Nanobody variants against a DUF503 domain-containing protein

The target is the DUF503 domain-containing protein from Candidatus Glassbacteria.

Target sequence: MVIGVCTFDLYLAGIHSLKAKRGVLKRLKARIISKFNVSVAEVGAQDSWQRSRLAVAVVSNEQRFANQVLSKVSELVVSNGEVALIDQEMTFF

Starting nanobody: QVQLQESGGGLVQTGGSLRLSCKASGRTISLYAIAWSRQAPGKQREFVASIELLSGMKYYSGSVKGRFTVSRDNAKETVYLQMNDLKPEDSAVYYCAAHRPSADYPLGLDAEYWGRGTQVTVSS

Predicted complex (target, then binder):
Amino acid sequence: MVIGVCTFDLYLAGIHSLKAKRGVLKRLKARIISKFNVSVAEVGAQDSWQRSRLAVAVVSNEQRFANQVLSKVSELVVSNGEVALIDQEMTFF
Amino acid sequence: QVQLQESGGGLVQTGGSLRLSCKASGRTISLYAIAWSRQAPGKQREFVASIELLSGMKYYSGSVKGRFTVSRDNAKETVYLQMNDLKPEDSAVYYCAAHRPSADYPLGLDAEYWGRGTQVTVSS
């Protein structure tokens, strides 16, 4: 069993309230979940209107499959027009 | 052809730090990922961390996440493994390896090129 986790450090330009941030993140998380069989949660920067850290996790019996899924999630995040990707890291358990 | 040379291993006390270096050179080296693995006596070789030289993407084993950091210095053609908060279970021979990154490819355990290894020993 392999658990892959990718963390994304995000910048949300032009966001000036937690309500606006939640809307952006809700749409982004919904799009990720609709396309991939993964878990998504905000795991950091909850106090900032313009920053967020998202974690995306996948369970698989193959590291290759976990890496493929998380790489495609990363492409989706990068292509989202409401966030900028500051940094990302992958960890396999 | 790719050439790999590890250095920086040694004896350190529990809680200490070491920095391993892997000098990685060769034609088209920038298209490779450099991976660190380790093997303790009687155990299988295990993935530790890696970095893709072109993109800078970093990968970690969950067992070292938060304690170890992989990095690169392209001008020196060197990849580093900073190991903090070392524990006796981190004692092993550490190898660097070079492989072409791929979503279908294991993280360096069957890489094309391997270094000779450097011993890390963590004492109580």

All structures and binding effects here are computed by a model, not measured.

1. We begin with D104→F/L107→D, in the binder's CDR3 loop. The starting design, our first baseline, has no reliable placement on the target, so we cannot say what either residue touches. With these changes, the binder is predicted to hold the target less firmly. Its placement stays uncertain, leaving no contacts to explain why, and we keep the starting design.

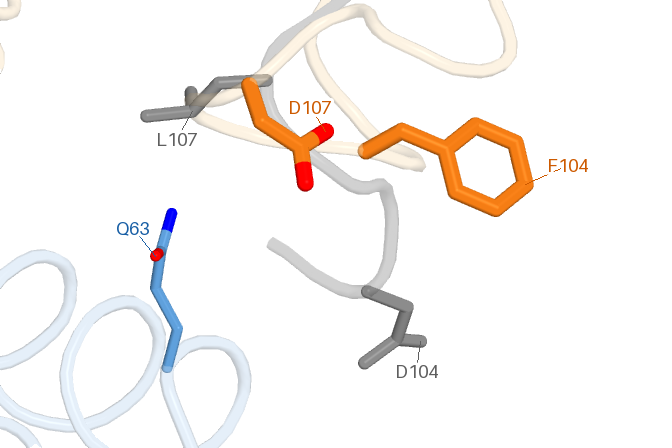
D104→F/L107→D near target Q63, with the old binder laid onto the new pose, old side chains in gray, new ones in orange and target residues in blue. Dashes in these pictures mark polar contacts in a single prediction; some don't hold up in repeat predictions, and the text doesn't count them.

2. Next is A103→Q, at a CDR3 alanine whose contacts are equally unknown. Introducing this longer, polar side chain leaves the predicted affinity about the same. The model still cannot place the binder with confidence, and the alanine stays.

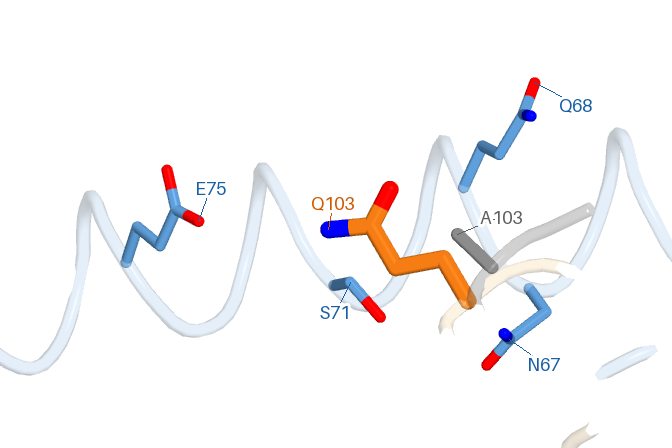
A103→Q with target N67, Q68, S71 and E75.

3. M57→F/Y105→L changes CDR2 and CDR3 together, again at residues without known partners. Against the baseline, this variant wins on predicted affinity by a wide margin. A confident pose emerges: binder F57 rests on the target's strand residues L85, D87 and Q88, while binder L105 only grazes N67 on a target helix. The rigid ring may anchor CDR2, though we cannot divide the credit between the changes. Both enter the new baseline.

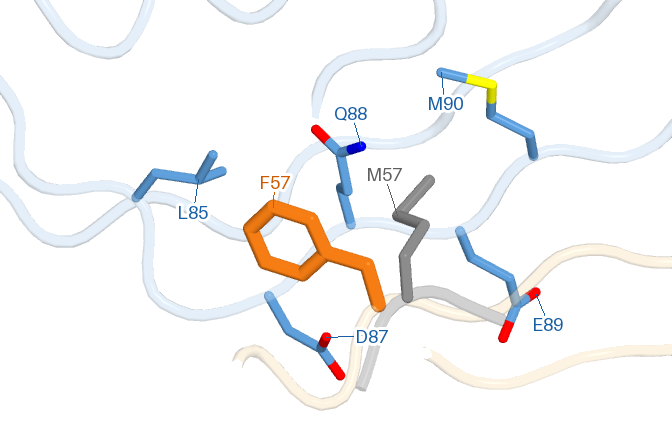
M57→F with target L85, D87, Q88, E89 and M90.

4. D104→L replaces an aspartate that just brushes target R64. Following this change, the target is expected to be bound worse than by the baseline. The leucine does lie against R64, but that probably fails to repay the loss of a negative charge beside an arginine. We keep D104.

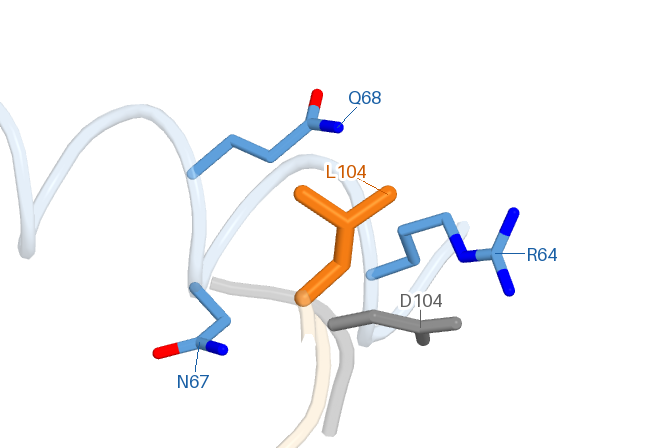
D104→L with target R64, N67 and Q68.

5. Now take L107→E, at a CDR3 leucine nestled against target Q63 and F92. Modelled binding by this variant trails that of the baseline. The glutamate stays against Q63 and hydrogen-bonds to it, and binder K58 gains contact with target E89, but position 107 no longer meets F92. Losing that hydrophobic contact is the likely cost, and L107 stays.

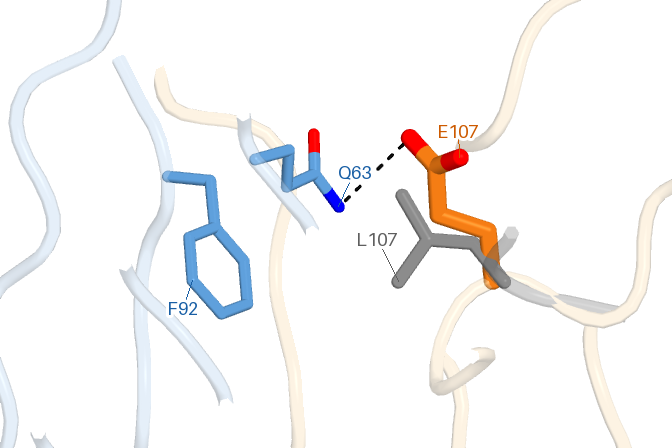
L107→E with target Q63 and F92.

6. Y59→I/L105→V alters a CDR2 tyrosine lying on target M90 and the leucine that skims target N67. The computed verdict is a severely impaired binder. I59 touches target M90 and F92, and V105 still skims N67. However, binder F57 shifts from target L85 and D87 to E89 and M90, and binder K58 loses its backbone hydrogen bond to target Q88. This rearrangement of CDR2 may be the cause, but neither change is tested alone. We keep neither.

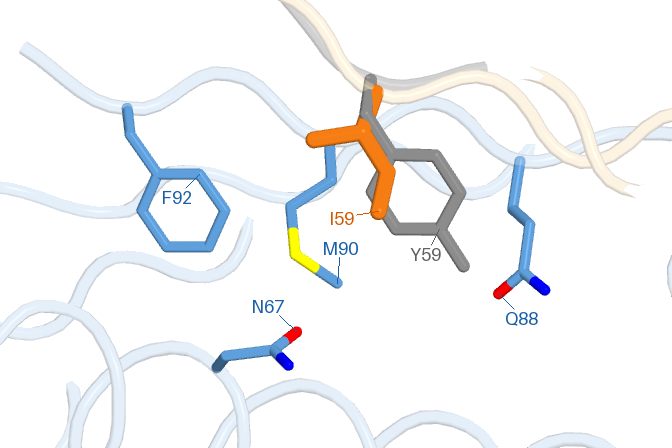
Y59→I with target N67, Q88, M90 and F92.

7. F57→Y/L107→Y replaces the ring on target L85, D87 and Q88 and the leucine on target Q63 and F92. With these tyrosines, the binder holds the target less firmly in the model. Y57 loses D87, and Y107 trades the leucine's packing for a hydrogen bond to target N67. Elsewhere, binder D104 gains a salt bridge to target R64, and binder L105 meets target Q63. The lost packing at one or both sites seems to outweigh these gains, and the baseline stands.

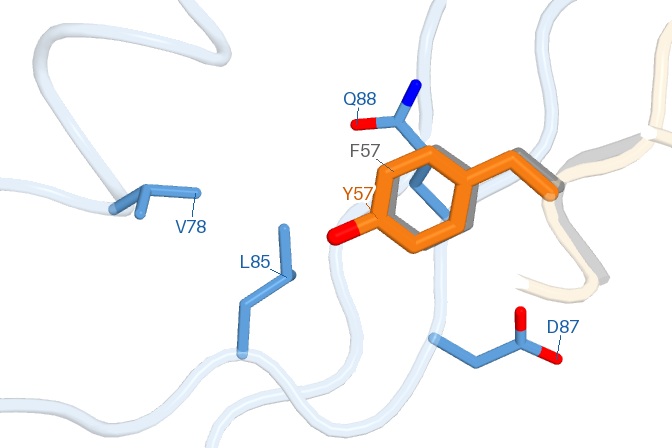
F57→Y with target V78, L85, D87 and Q88.

8. D104→V returns us to the aspartate at the edge of target R64. After this change, predicted binding is worse than the baseline's. Valine makes only glancing contact with target N67, and neighbouring binder A103 loses its backbone hydrogen bond to that residue. Taken with the leucine result, this suggests that a hydrophobic side chain is ill suited to this polar spot, so D104 remains.

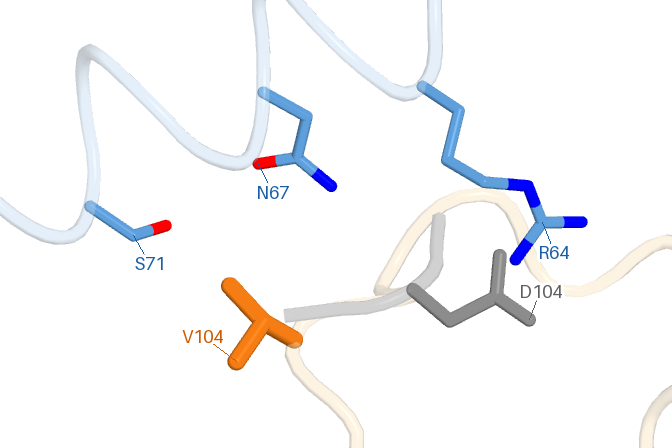
D104→V with target R64, N67 and S71.

9. In G56→D/L105→F, both old residues sit at the fringe, the CDR2 glycine by target D87 and the leucine by target N67. Predicted binding by this variant falls far behind the baseline's, and the pose becomes unreliable. An aspartate might repel D87, or the larger ring might crowd CDR3, but we have no contacts to decide. Both changes are dropped.

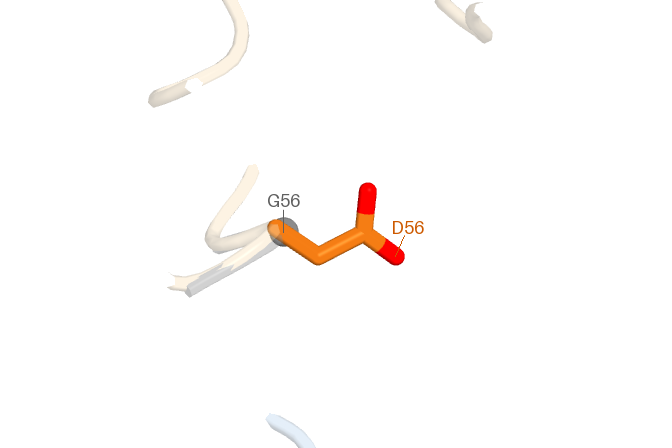
G56→D, with no target residue close enough to be drawn.

10. P106→V changes a CDR3 proline that has no consistent contact with the target. Introducing valine greatly raises the predicted affinity. V106 itself hardly reaches target Q63, but its neighbours adjust: binder D104 and L107 gain backbone hydrogen bonds to target R64 and Q63, respectively, while binder A103 exchanges its hydrogen bond to target N67 for packing. Proline restricts the backbone, so removing it plausibly lets the loop settle against the helix. This becomes the baseline.

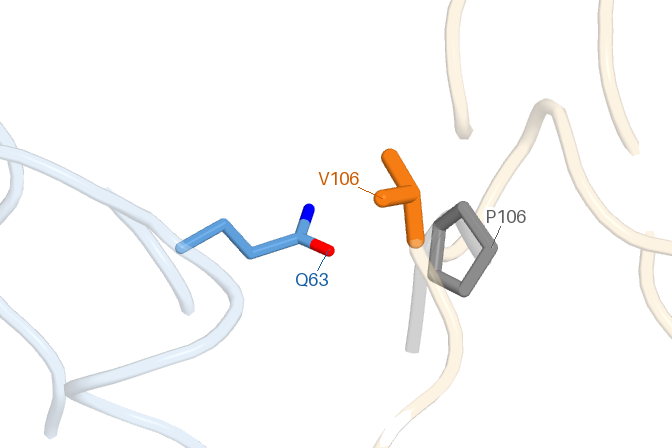
P106→V with target Q63.

11. L107→Q replaces the leucine that rests on target Q63 and F92 and now also bonds to Q63 through its backbone. Against the baseline, this variant loses heavily on computed affinity. Glutamine touches and hydrogen-bonds to Q63 but gives up F92. At target N67, binder V106 gains packing and binder A103 reverts from packing to a hydrogen bond. As with glutamate, polar contacts appear to be a poor substitute for leucine against an aromatic ring. We keep L107.

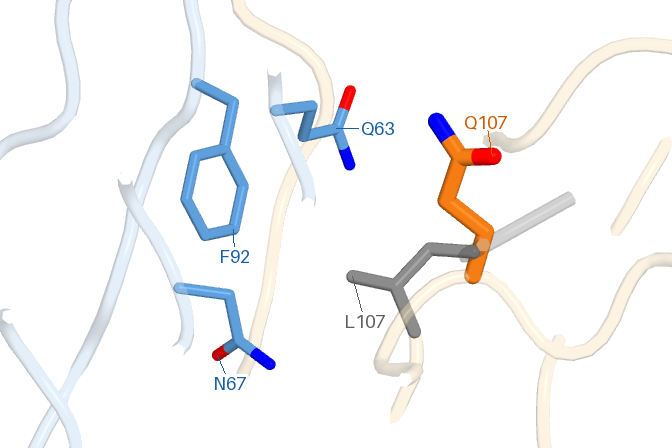
L107→Q with target Q63, N67 and F92.

12. A103→K/L107→D puts charges in place of the alanine on target N67 and Q68 and the leucine on target Q63 and F92. The model's verdict is a much weaker binder. K103 forms a salt bridge to target E75 and a backbone hydrogen bond to N67, which binder V106 also contacts. But D107 loses F92 and scarcely meets Q63. The other variants at 107 make the aspartate the likelier culprit, although the lysine's effect is unknown. Neither is carried forward.

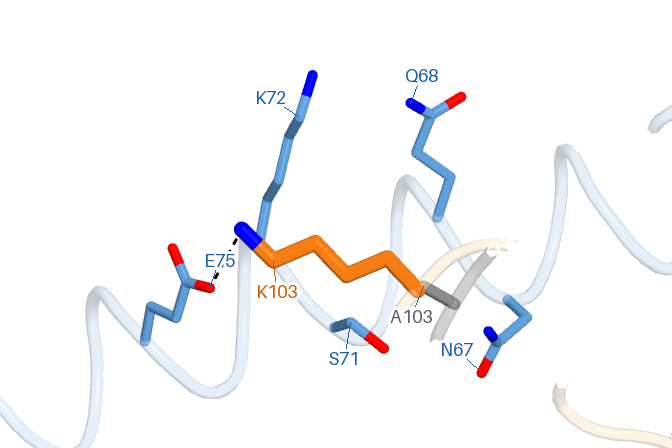
A103→K with target N67, Q68, S71, K72 and E75.

13. Consider K58→R/S102→A. The CDR2 lysine has a salt bridge to target D87 and pairs its backbone with those of target Q88 and M90, while the CDR3 serine lightly touches target N67. With these changes, the binder is predicted to hold the target more firmly. R58 bridges to both D87 and E89 on the target, keeping the backbone bond to M90 but not Q88, and A102 remains peripheral. Binder A103 loses its packing on N67, and binder D104 loses a hydrogen bond to target Q68. Arginine's broad charged group may suit the paired acids, though its effect is not isolated. Both changes join the baseline.

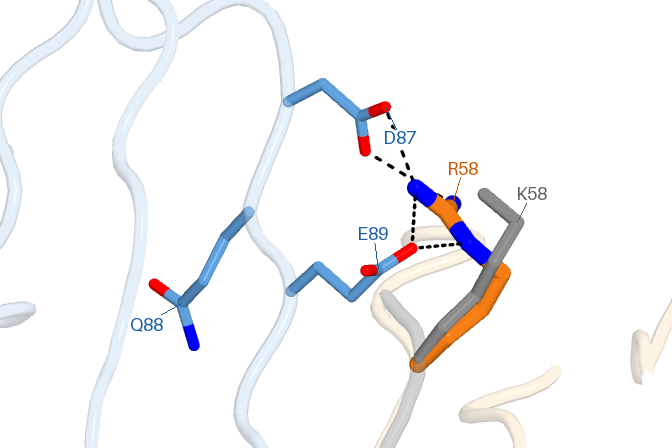
K58→R with target D87, Q88 and E89.

14. A102→G/A103→S changes one alanine that brushes target N67 and another that sits against target Q68. Following these changes, the target is expected to be bound about as well as by the baseline. G102 still brushes N67, and S103 only skirts target R64, N67, Q68 and S71, so close packing here seems to matter little. The baseline is unchanged.

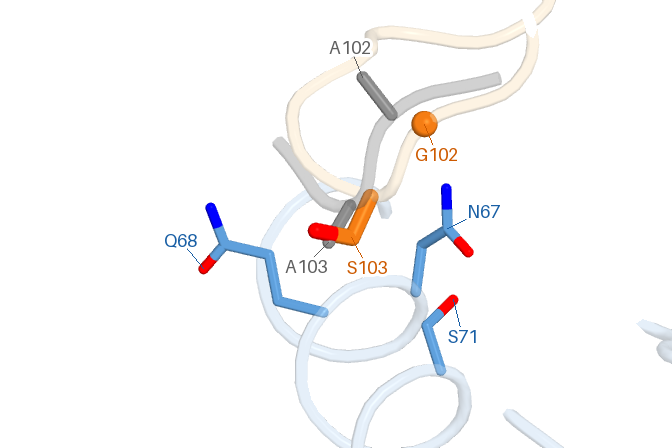
A102→G/A103→S with target N67, Q68 and S71.

15. A102→G alone removes the methyl group from the residue beside target N67. Computed binding by this variant resembles that of the baseline. Glycine keeps the faint contact, and binder D104 gains a salt bridge to target R64 and a hydrogen bond to target Q68. The contacts do not explain why these gains bring no benefit, though added loop flexibility could offset them. A102 stays.

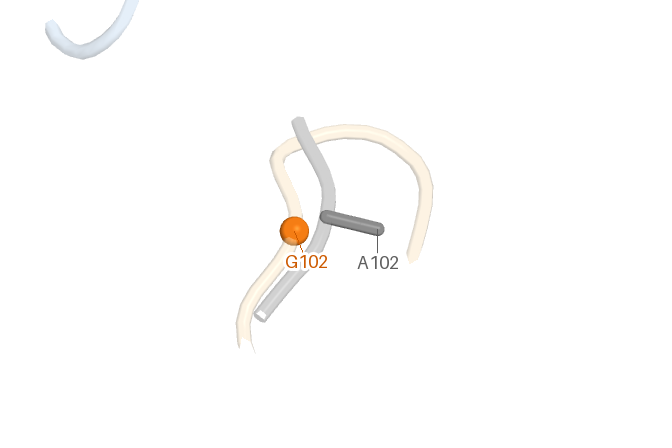
A102→G, with no target residue near enough to be shown.

16. F57→N/L107→F removes the ring lying on target L85, D87 and Q88 and replaces the leucine on target Q63 and F92. Introducing the pair sharply lowers the predicted affinity. N57 retains only Q88. F107 lies against target Q63, N67 and F92 but lacks the backbone hydrogen bond to Q63. Lost packing at 57, excess bulk at 107 or both could be responsible, and we keep neither change.

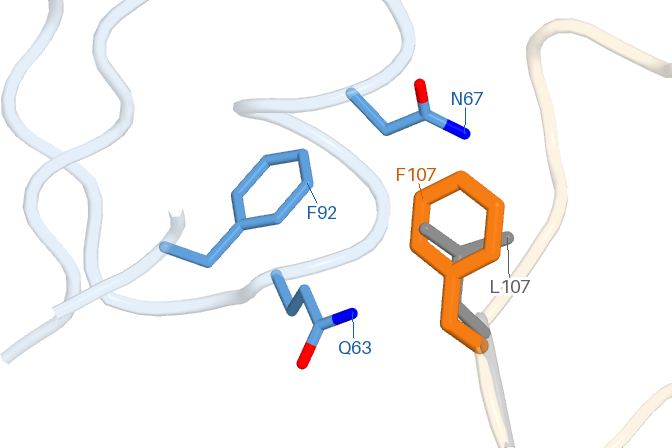
L107→F with target Q63, N67 and F92.

The best design overall is variant 13, which carries M57→F/K58→R/S102→A/Y105→L/P106→V. It is predicted to bind far better than the starting design, through a confidently modelled interface.

Final nanobody: QVQLQESGGGLVQTGGSLRLSCKASGRTISLYAIAWSRQAPGKQREFVASIELLSGFRYYSGSVKGRFTVSRDNAKETVYLQMNDLKPEDSAVYYCAAHRPAADLVLGLDAEYWGRGTQVTVSS

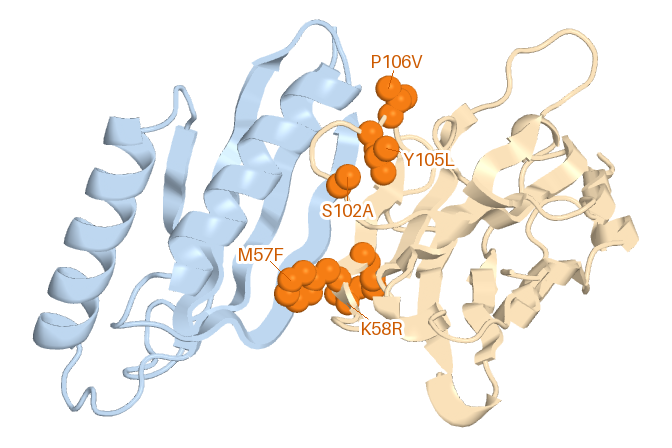
The whole final complex, with the target in pale blue, the binder in pale orange and side chains that differ from the start as orange spheres.

So what does this target want from a binder? Along its strand, the predictions favor backbone pairing supported by packing and complementary charge. The backbones of binder R58, Y60 and G62 pair with the target's at M90 and F92. Phenylalanine at binder position 57 covers target L85, D87 and Q88, and tyrosine at 59 rests on M90. Positive side chains meet the target's acids, with R58 reaching D87 and E89, and framework K65 reaching E89.

Along the helix, the predictions favor leucine at binder position 107, spanning target Q63 and nearby F92, and valine over proline at 106. They also favor aspartate at 104 beside target R64, which forms a salt bridge with binder D110. Positions 102 and 103 tolerate the small residues tried. The predictions argue against polar or charged side chains at 107, hydrophobic ones at 104, and changes that pull the ring at 57 off its patch, even when new contacts appear elsewhere.